# Reading a minibinder interface on a DUF1488 family protein

How do you cover an exposed aromatic ring when its neighbours are charged or polar? A binder must supply hydrophobic contact while compensating the polar groups it screens from water. That is the problem posed by this site on a DUF1488 family protein from the Rhizobium/Agrobacterium group. Every complex described here is modelled, and every binding outcome is a prediction rather than a measurement.

Target sequence: MPLKLKSGFMTSDGDEGRLLMDSGTGDQVVLVTHDALETIANPPRADEFRLQEYVDLFSQIASDKFDRKEFDAVGHIRVTSEDIRTFRSLHAR

Starting binder, 79 residues: SEENKFRFRLFLREAIQLIKEEPESQEELDEFLEELGGELKELLKDWDEEEKAEAERKFKKFVRIYREDFPYILAERAQ

Co-folded model of the target and the binder:
């Protein structure tokens, strides 16, 4: 089920991106890690503009993890640099 | 306000997509960023001074960052 973006901003310490997404049955918190933001593009940078720039990609990865029930211990979905590499490998062809 | 924050984020997201697709040189980018500055002033004209100042601070950072990013954007576009 595709998650639908409701809002997004950097965490208060400025280290991770936080997306609030609608699953159709409730809200889902998605955390985009520092490394994901830094490695998704050049130059390496992790900020709100990088989060906004790639929000559609992060949303697709999060939707895939939601369908696979891939949650952390507190029920959030995390998007990591590994997830980005895997996603791009599958879609680069 | 939450609506003001939403409108500003949407303004920046739209600007980012245009920057990634349209300007073909640093000079064209600089012209586009100047145009955005004008559009931003219109967007913010009825905002209270604290919200306006914060949005303008973020926009100055946005301009600096995308001027620095632009050679990389061009390189990715060529691929």
């Amino acid at each position: 089920m595709p998650l639908k973006l409701k809002s997004g901003f950097m965490t208060s310490d400025g280290d991770e991106g936080r997306l609030l997404m609608d699953s159709g049955t409730g809200d889902q918190v998605v955390l985009v890690t520092h490394d994901a933001l830094e490695t998704i593009a050049n130059p390496p940078r992790a900020d709100e503009f990088r989060l906004q720039e790639y929000v559609d990609l992060f949303s697709q990865i999060a939707s895939d993890k939601f369908d696979r029930k891939e949650f952390d211990a507190v029920g959030h979905i995390r998007v990591t640099s590994e997830d980005i590499r895997t996603f791009r490998s599958l879609h680069a062809r | 306000s939450e609506e003001n924050k939403f409108r500003f984020r949407l303004f920046l997201r739209e600007a980012i997509q245009l920057i990634k697709e349209e300007p073909e040189s640093q000079e064209e980018l600089d012209e586009f960023l100047e145009e955005l500055g004008g559009e931003l002033k219109e967007l913010l004209k009825d905002w209270d001074e604290e919200e306006k100042a914060e949005a303008e601070r973020k926009f100055k950072k946005f301009v600096r960052i995308y001027r620095e990013d632009f050679p990389y954007i061009l390189a990715e576009r060529a691929q």

The target presents Glu48, Phe49, Gln52 and Glu53 on a helical surface, flanked by a strand (Leu5 to Phe9) and a loop carrying Asn42, Pro43 and Arg45. The binder meets them with helices 1 and 3. Each variant is made from, and compared with, the best design so far, called the incumbent.

## Around the target's Phe49

K61I+D69N changes binder Lys61, which lies against target Phe49, and binder Asp69, which touches target Pro43 and pairs with Arg45. The resulting binder is predicted to be about as tight as the incumbent, which stays. Both positions keep their packing. Asn69 gives up the salt bridge but also removes a negative charge near target Glu53, so the effects may cancel.

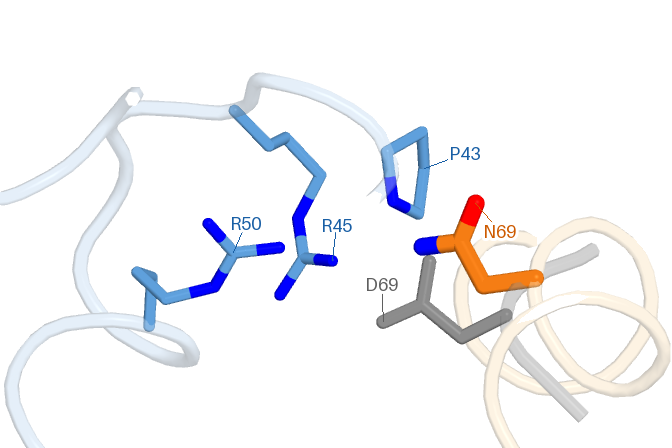
D69N, with the old side chain gray, the new one orange, and target Pro43, Arg45 and Arg50 blue. In every panel, a dashed line is a polar contact in that particular model; some don't hold up in repeat predictions, and the text doesn't count them.

L12Y+F62H replaces two binder residues that rest on target Phe49. The predicted interaction suffers greatly. No reliable bound arrangement emerges, so there are no new contacts to read. Polar groups may be costly around the target's ring.

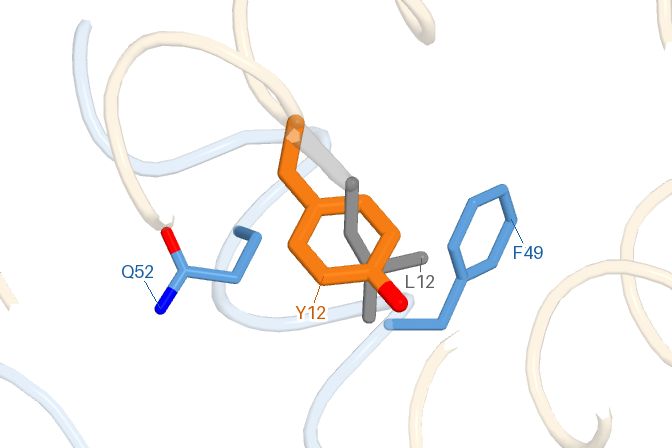
L12Y beside target Phe49 and Gln52.

L12W+Q17R changes binder Leu12, on target Phe49, and binder Gln17, which grazes target Glu53. The pair reduces predicted affinity. Trp12 still reaches Phe49, while Arg17 finds no steady partner. Tryptophan may be too bulky, though the contacts do not settle this.

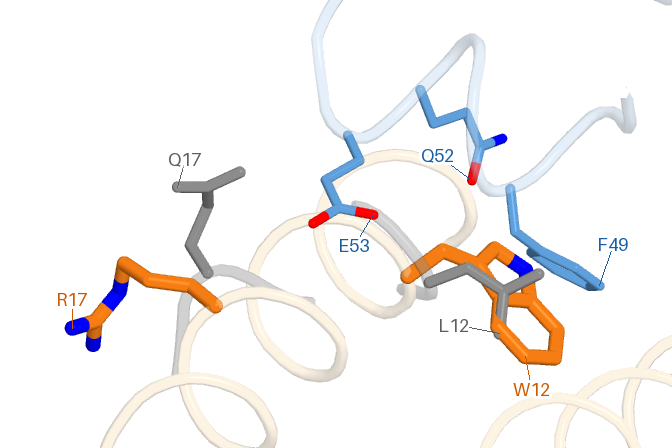
L12W+Q17R with target Phe49, Gln52 and Glu53.

F62L+D69E alters the binder's ring on target Phe49 and its aspartate beside target Pro43 and Arg45. The result is modelled as a looser binder. Leu62 keeps contact with Phe49, and Glu69 forms salt bridges with target Arg45 and Arg50. The added pairing may not repay the loss of aromatic packing, or the longer acid may carry its own cost.

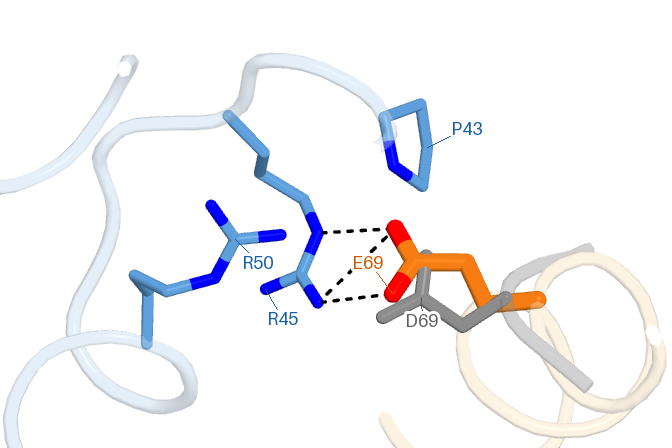
D69E with target Pro43, Arg45 and Arg50.

## The target's Glu53 and the neighbouring loop

I16L+Y72R changes binder Ile16, against target Glu53, and binder Tyr72, over target Asn42 and Pro43. The computed interaction suffers badly. Arg72 pairs with Glu53 and makes hydrogen bonds, but leaves Pro43 and approaches target Arg45 and Arg50. Binder Leu12 loses Phe49, and binder Arg13 and Lys20 lose their salt bridges. Repulsion and a disturbed helix 1 plausibly outweigh the gains.

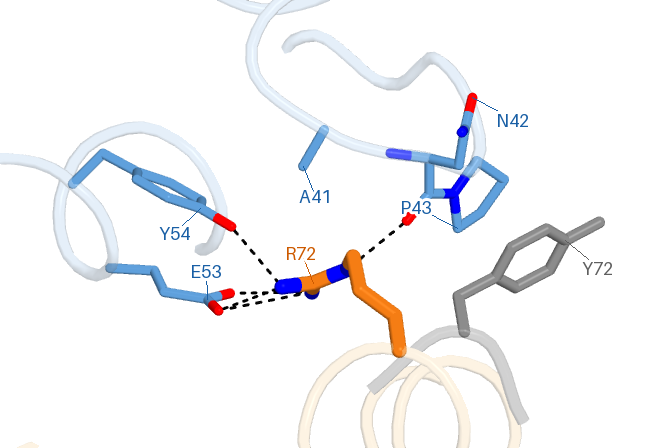
Y72R among target Asn42, Pro43, Glu53 and Tyr54.

R9K+Y66E replaces binder Arg9, which brushes target Ser7, Gly8 and Gln52, and binder Tyr66, which packs and hydrogen-bonds with target Glu53. These mutations sharply reduce predicted affinity. The binder can no longer be placed with confidence. A likely cause is that Glu66 puts an acid where Glu53 had a hydrogen-bond donor.

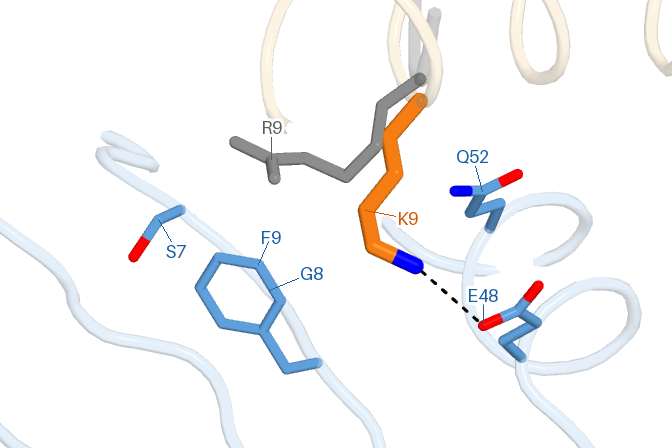
R9K near target Ser7, Gly8, Phe9 and Gln52.

K20R+Y72I changes binder Lys20, salt-bridged to target Glu53, and binder Tyr72, on the target loop. This binder is expected to be looser than the incumbent. Arg20 keeps the bridge but sits near target Arg50, Ile72 still touches the loop, and binder Lys58 loses its bridge to target Glu48. Charge repulsion or the missing flat ring could contribute.

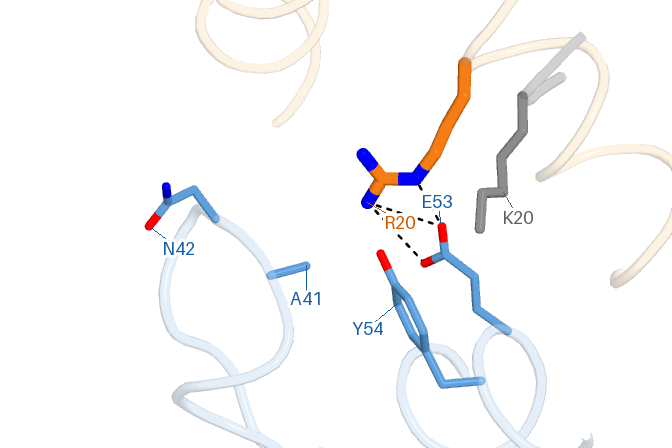
K20R with target Ala41, Asn42, Glu53 and Tyr54.

## The target's Glu48, Gln52 and strand

K5E+K58R changes binder Lys5, which has no steady target contact, and binder Lys58, which pairs with target Glu48. The predicted interaction benefits, and this variant becomes the incumbent. Arg58 keeps the bridge, Glu5 has no steady partner, and binder Arg13 loses its bridge to target Asp56. Arginine's guanidinium may suit the carboxylate better, but the contacts do not clearly explain the gain or assign it to either mutation.

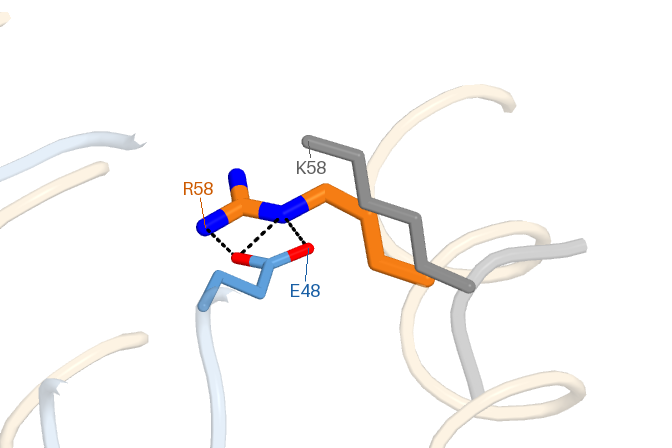
K58R opposite target Glu48.

R9L+L12F replaces binder Arg9, now against target Ser7 and Gln52, and binder Leu12, on target Phe49. The pair is roughly neutral for predicted affinity and is not kept. Leu9 touches only Gln52, and Phe12 stays on Phe49. Position 12 seems to tolerate a plain ring, unless the two effects offset each other.

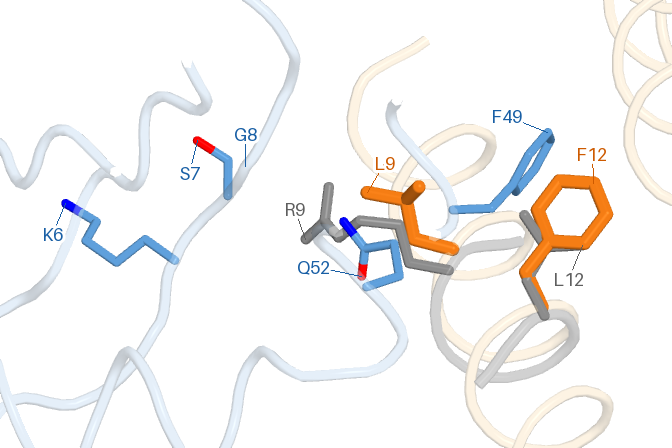
R9L+L12F with target Ser7, Gly8, Phe49 and Gln52.

R9Q+E31A changes that same Arg9 along with binder Glu31, a helix 2 residue without steady target contact. The result is predicted to be a far tighter binder, and both mutations are carried forward. Gln9 hydrogen-bonds to the backbone of target Gly8 and to Gln52. An amide can both donate and accept hydrogen bonds, which probably suits this junction of strand and helix, although a contribution from Ala31 cannot be excluded.

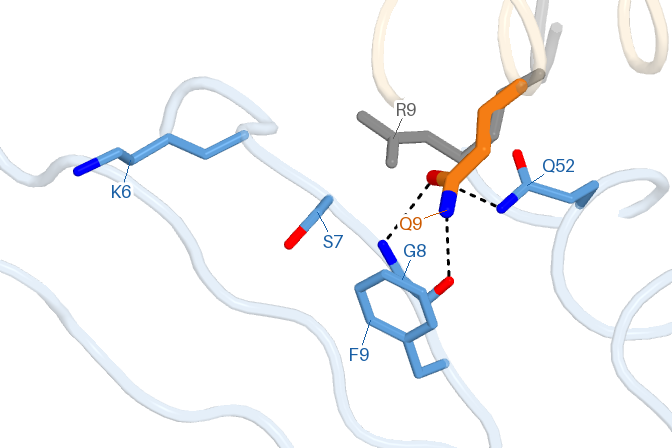
R9Q beside target Ser7, Gly8, Phe9 and Gln52.

## On and off the binder's contact face

L44I+R64E changes binder Leu44 in helix 2 and Arg64 in helix 3, neither in steady contact with the target. The modelled interaction is essentially unaffected, and the incumbent stays. The new side chains also lack target partners, which probably explains the indifference.

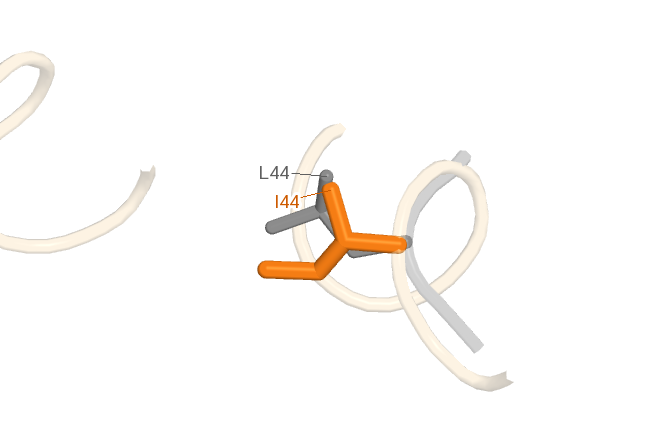
L44I, with no target residue close enough to draw.

R13P+F62I replaces binder Arg13, which now hydrogen-bonds to target Gln52 and leans on Val55, and binder Phe62, on target Phe49. The mutations greatly reduce predicted affinity. Both new residues keep their packing partners, but the hydrogen bond disappears and binder Leu12 leaves Phe49. Proline lacks a backbone NH and may distort helix 1, while losing the ring at position 62 may add to the cost.

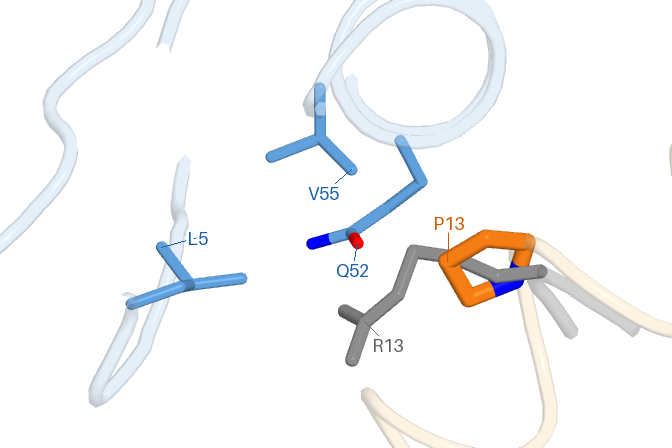
R13P with target Leu5, Gln52 and Val55.

Q9L+R58M changes binder Gln9, bonded to target Gly8 and Gln52, and binder Arg58, paired with target Glu48. This binder is computed to be far looser. Leu9 touches Gln52 without hydrogen bonds, and Met58 only skims the target. Binder Lys61 takes over the Glu48 bridge, apparently too little to replace the lost polar contacts.

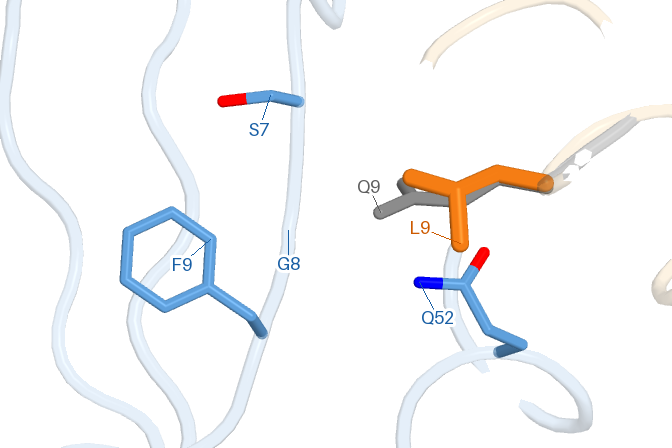
Q9L near target Ser7, Gly8, Phe9 and Gln52.

F6L+I16Y alters binder Phe6, in glancing contact with target Leu5 and Lys6, and binder Ile16, against target Glu53. The predicted interaction suffers heavily. Leu6 grazes Lys6 and Tyr16 lies on Glu53, but binder Lys20 loses both its packing and its salt bridge with that glutamate. The larger ring may crowd the lysine out.

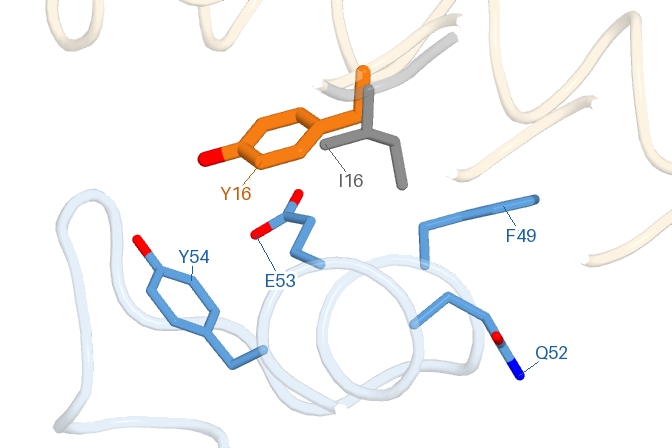
I16Y among target Phe49, Gln52, Glu53 and Tyr54.

K20H+Y72K replaces the binder's lysine paired with target Glu53 and its tyrosine over target Asn42 and Pro43. The pair lowers expected affinity. His20 offers a hydrogen bond in place of the salt bridge, and Lys72 touches only Pro43. Weaker charge pairing and reduced loop coverage are both plausible causes.

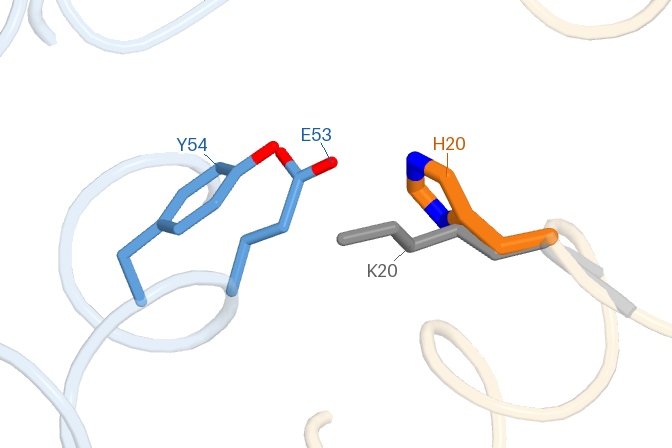
K20H with target Glu53 and Tyr54.

Q9R+D69E changes binder Gln9, linking target Gly8 and Gln52, and binder Asp69, beside target Pro43 and Arg45. The result is predicted to bind far more loosely than the incumbent. Arg9 keeps the Gly8 hydrogen bond but loses the one to Gln52, while Glu69 retains Pro43 and Arg45. Binder Glu5 also loses a contact it makes with target Phe9 in the incumbent. This suggests that the amide at position 9 matters, though Glu69 also appeared in an earlier unfavorable variant.

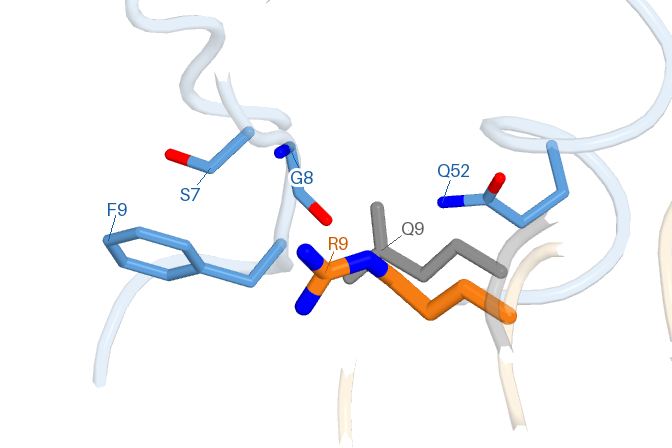
Q9R beside target Ser7, Gly8, Phe9 and Gln52.

## The whole interface

The best design carries K5E+R9Q+E31A+K58R. Its interface is modelled with confidence, and it is predicted to bind far better than the starting design.

Final sequence: SEENEFRFQLFLREAIQLIKEEPESQEELDAFLEELGGELKELLKDWDEEEKAEAERRFKKFVRIYREDFPYILAERAQ

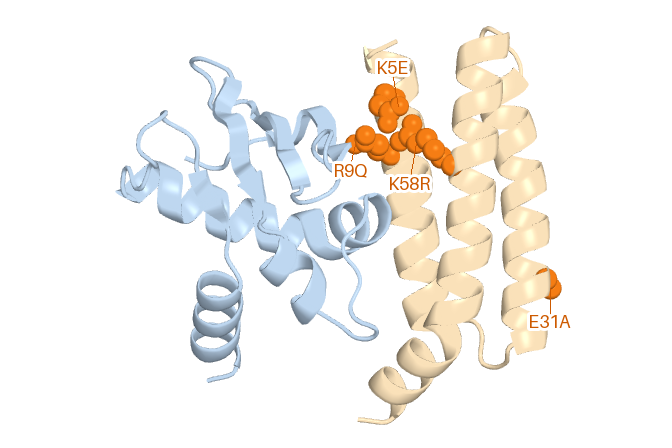
The final complex, with the target pale blue, the binder pale orange and the side chains that differ from the start as orange spheres.

Because mutations came in pairs, preferences at single positions remain inferences. The predictions favor a hydrophobic cradle for target Phe49, built from binder Leu12, Phe62 and Ile65, with Lys61 alongside. Phenylalanine at 12 and isoleucine at 61 appear tolerated.

Around that cradle, they favor closely matched polar partners: glutamine at binder position 9 for target Gly8 and Gln52, arginine at 13 for Gln52 and Val55, and arginine at 58 for Glu48. Target Glu53 is best served by binder Ile16, Lys20 and Tyr66. The target loop favors tyrosine at binder position 72 and a short polar side chain, aspartate or asparagine, at 69.

On the binder, the predictions argue against proline within helix 1, an acid at 66, tyrosine or tryptophan at 12, replacing Ile16, and giving up Phe62 or Tyr72. They also caution against adding salt bridges at the expense of existing packing.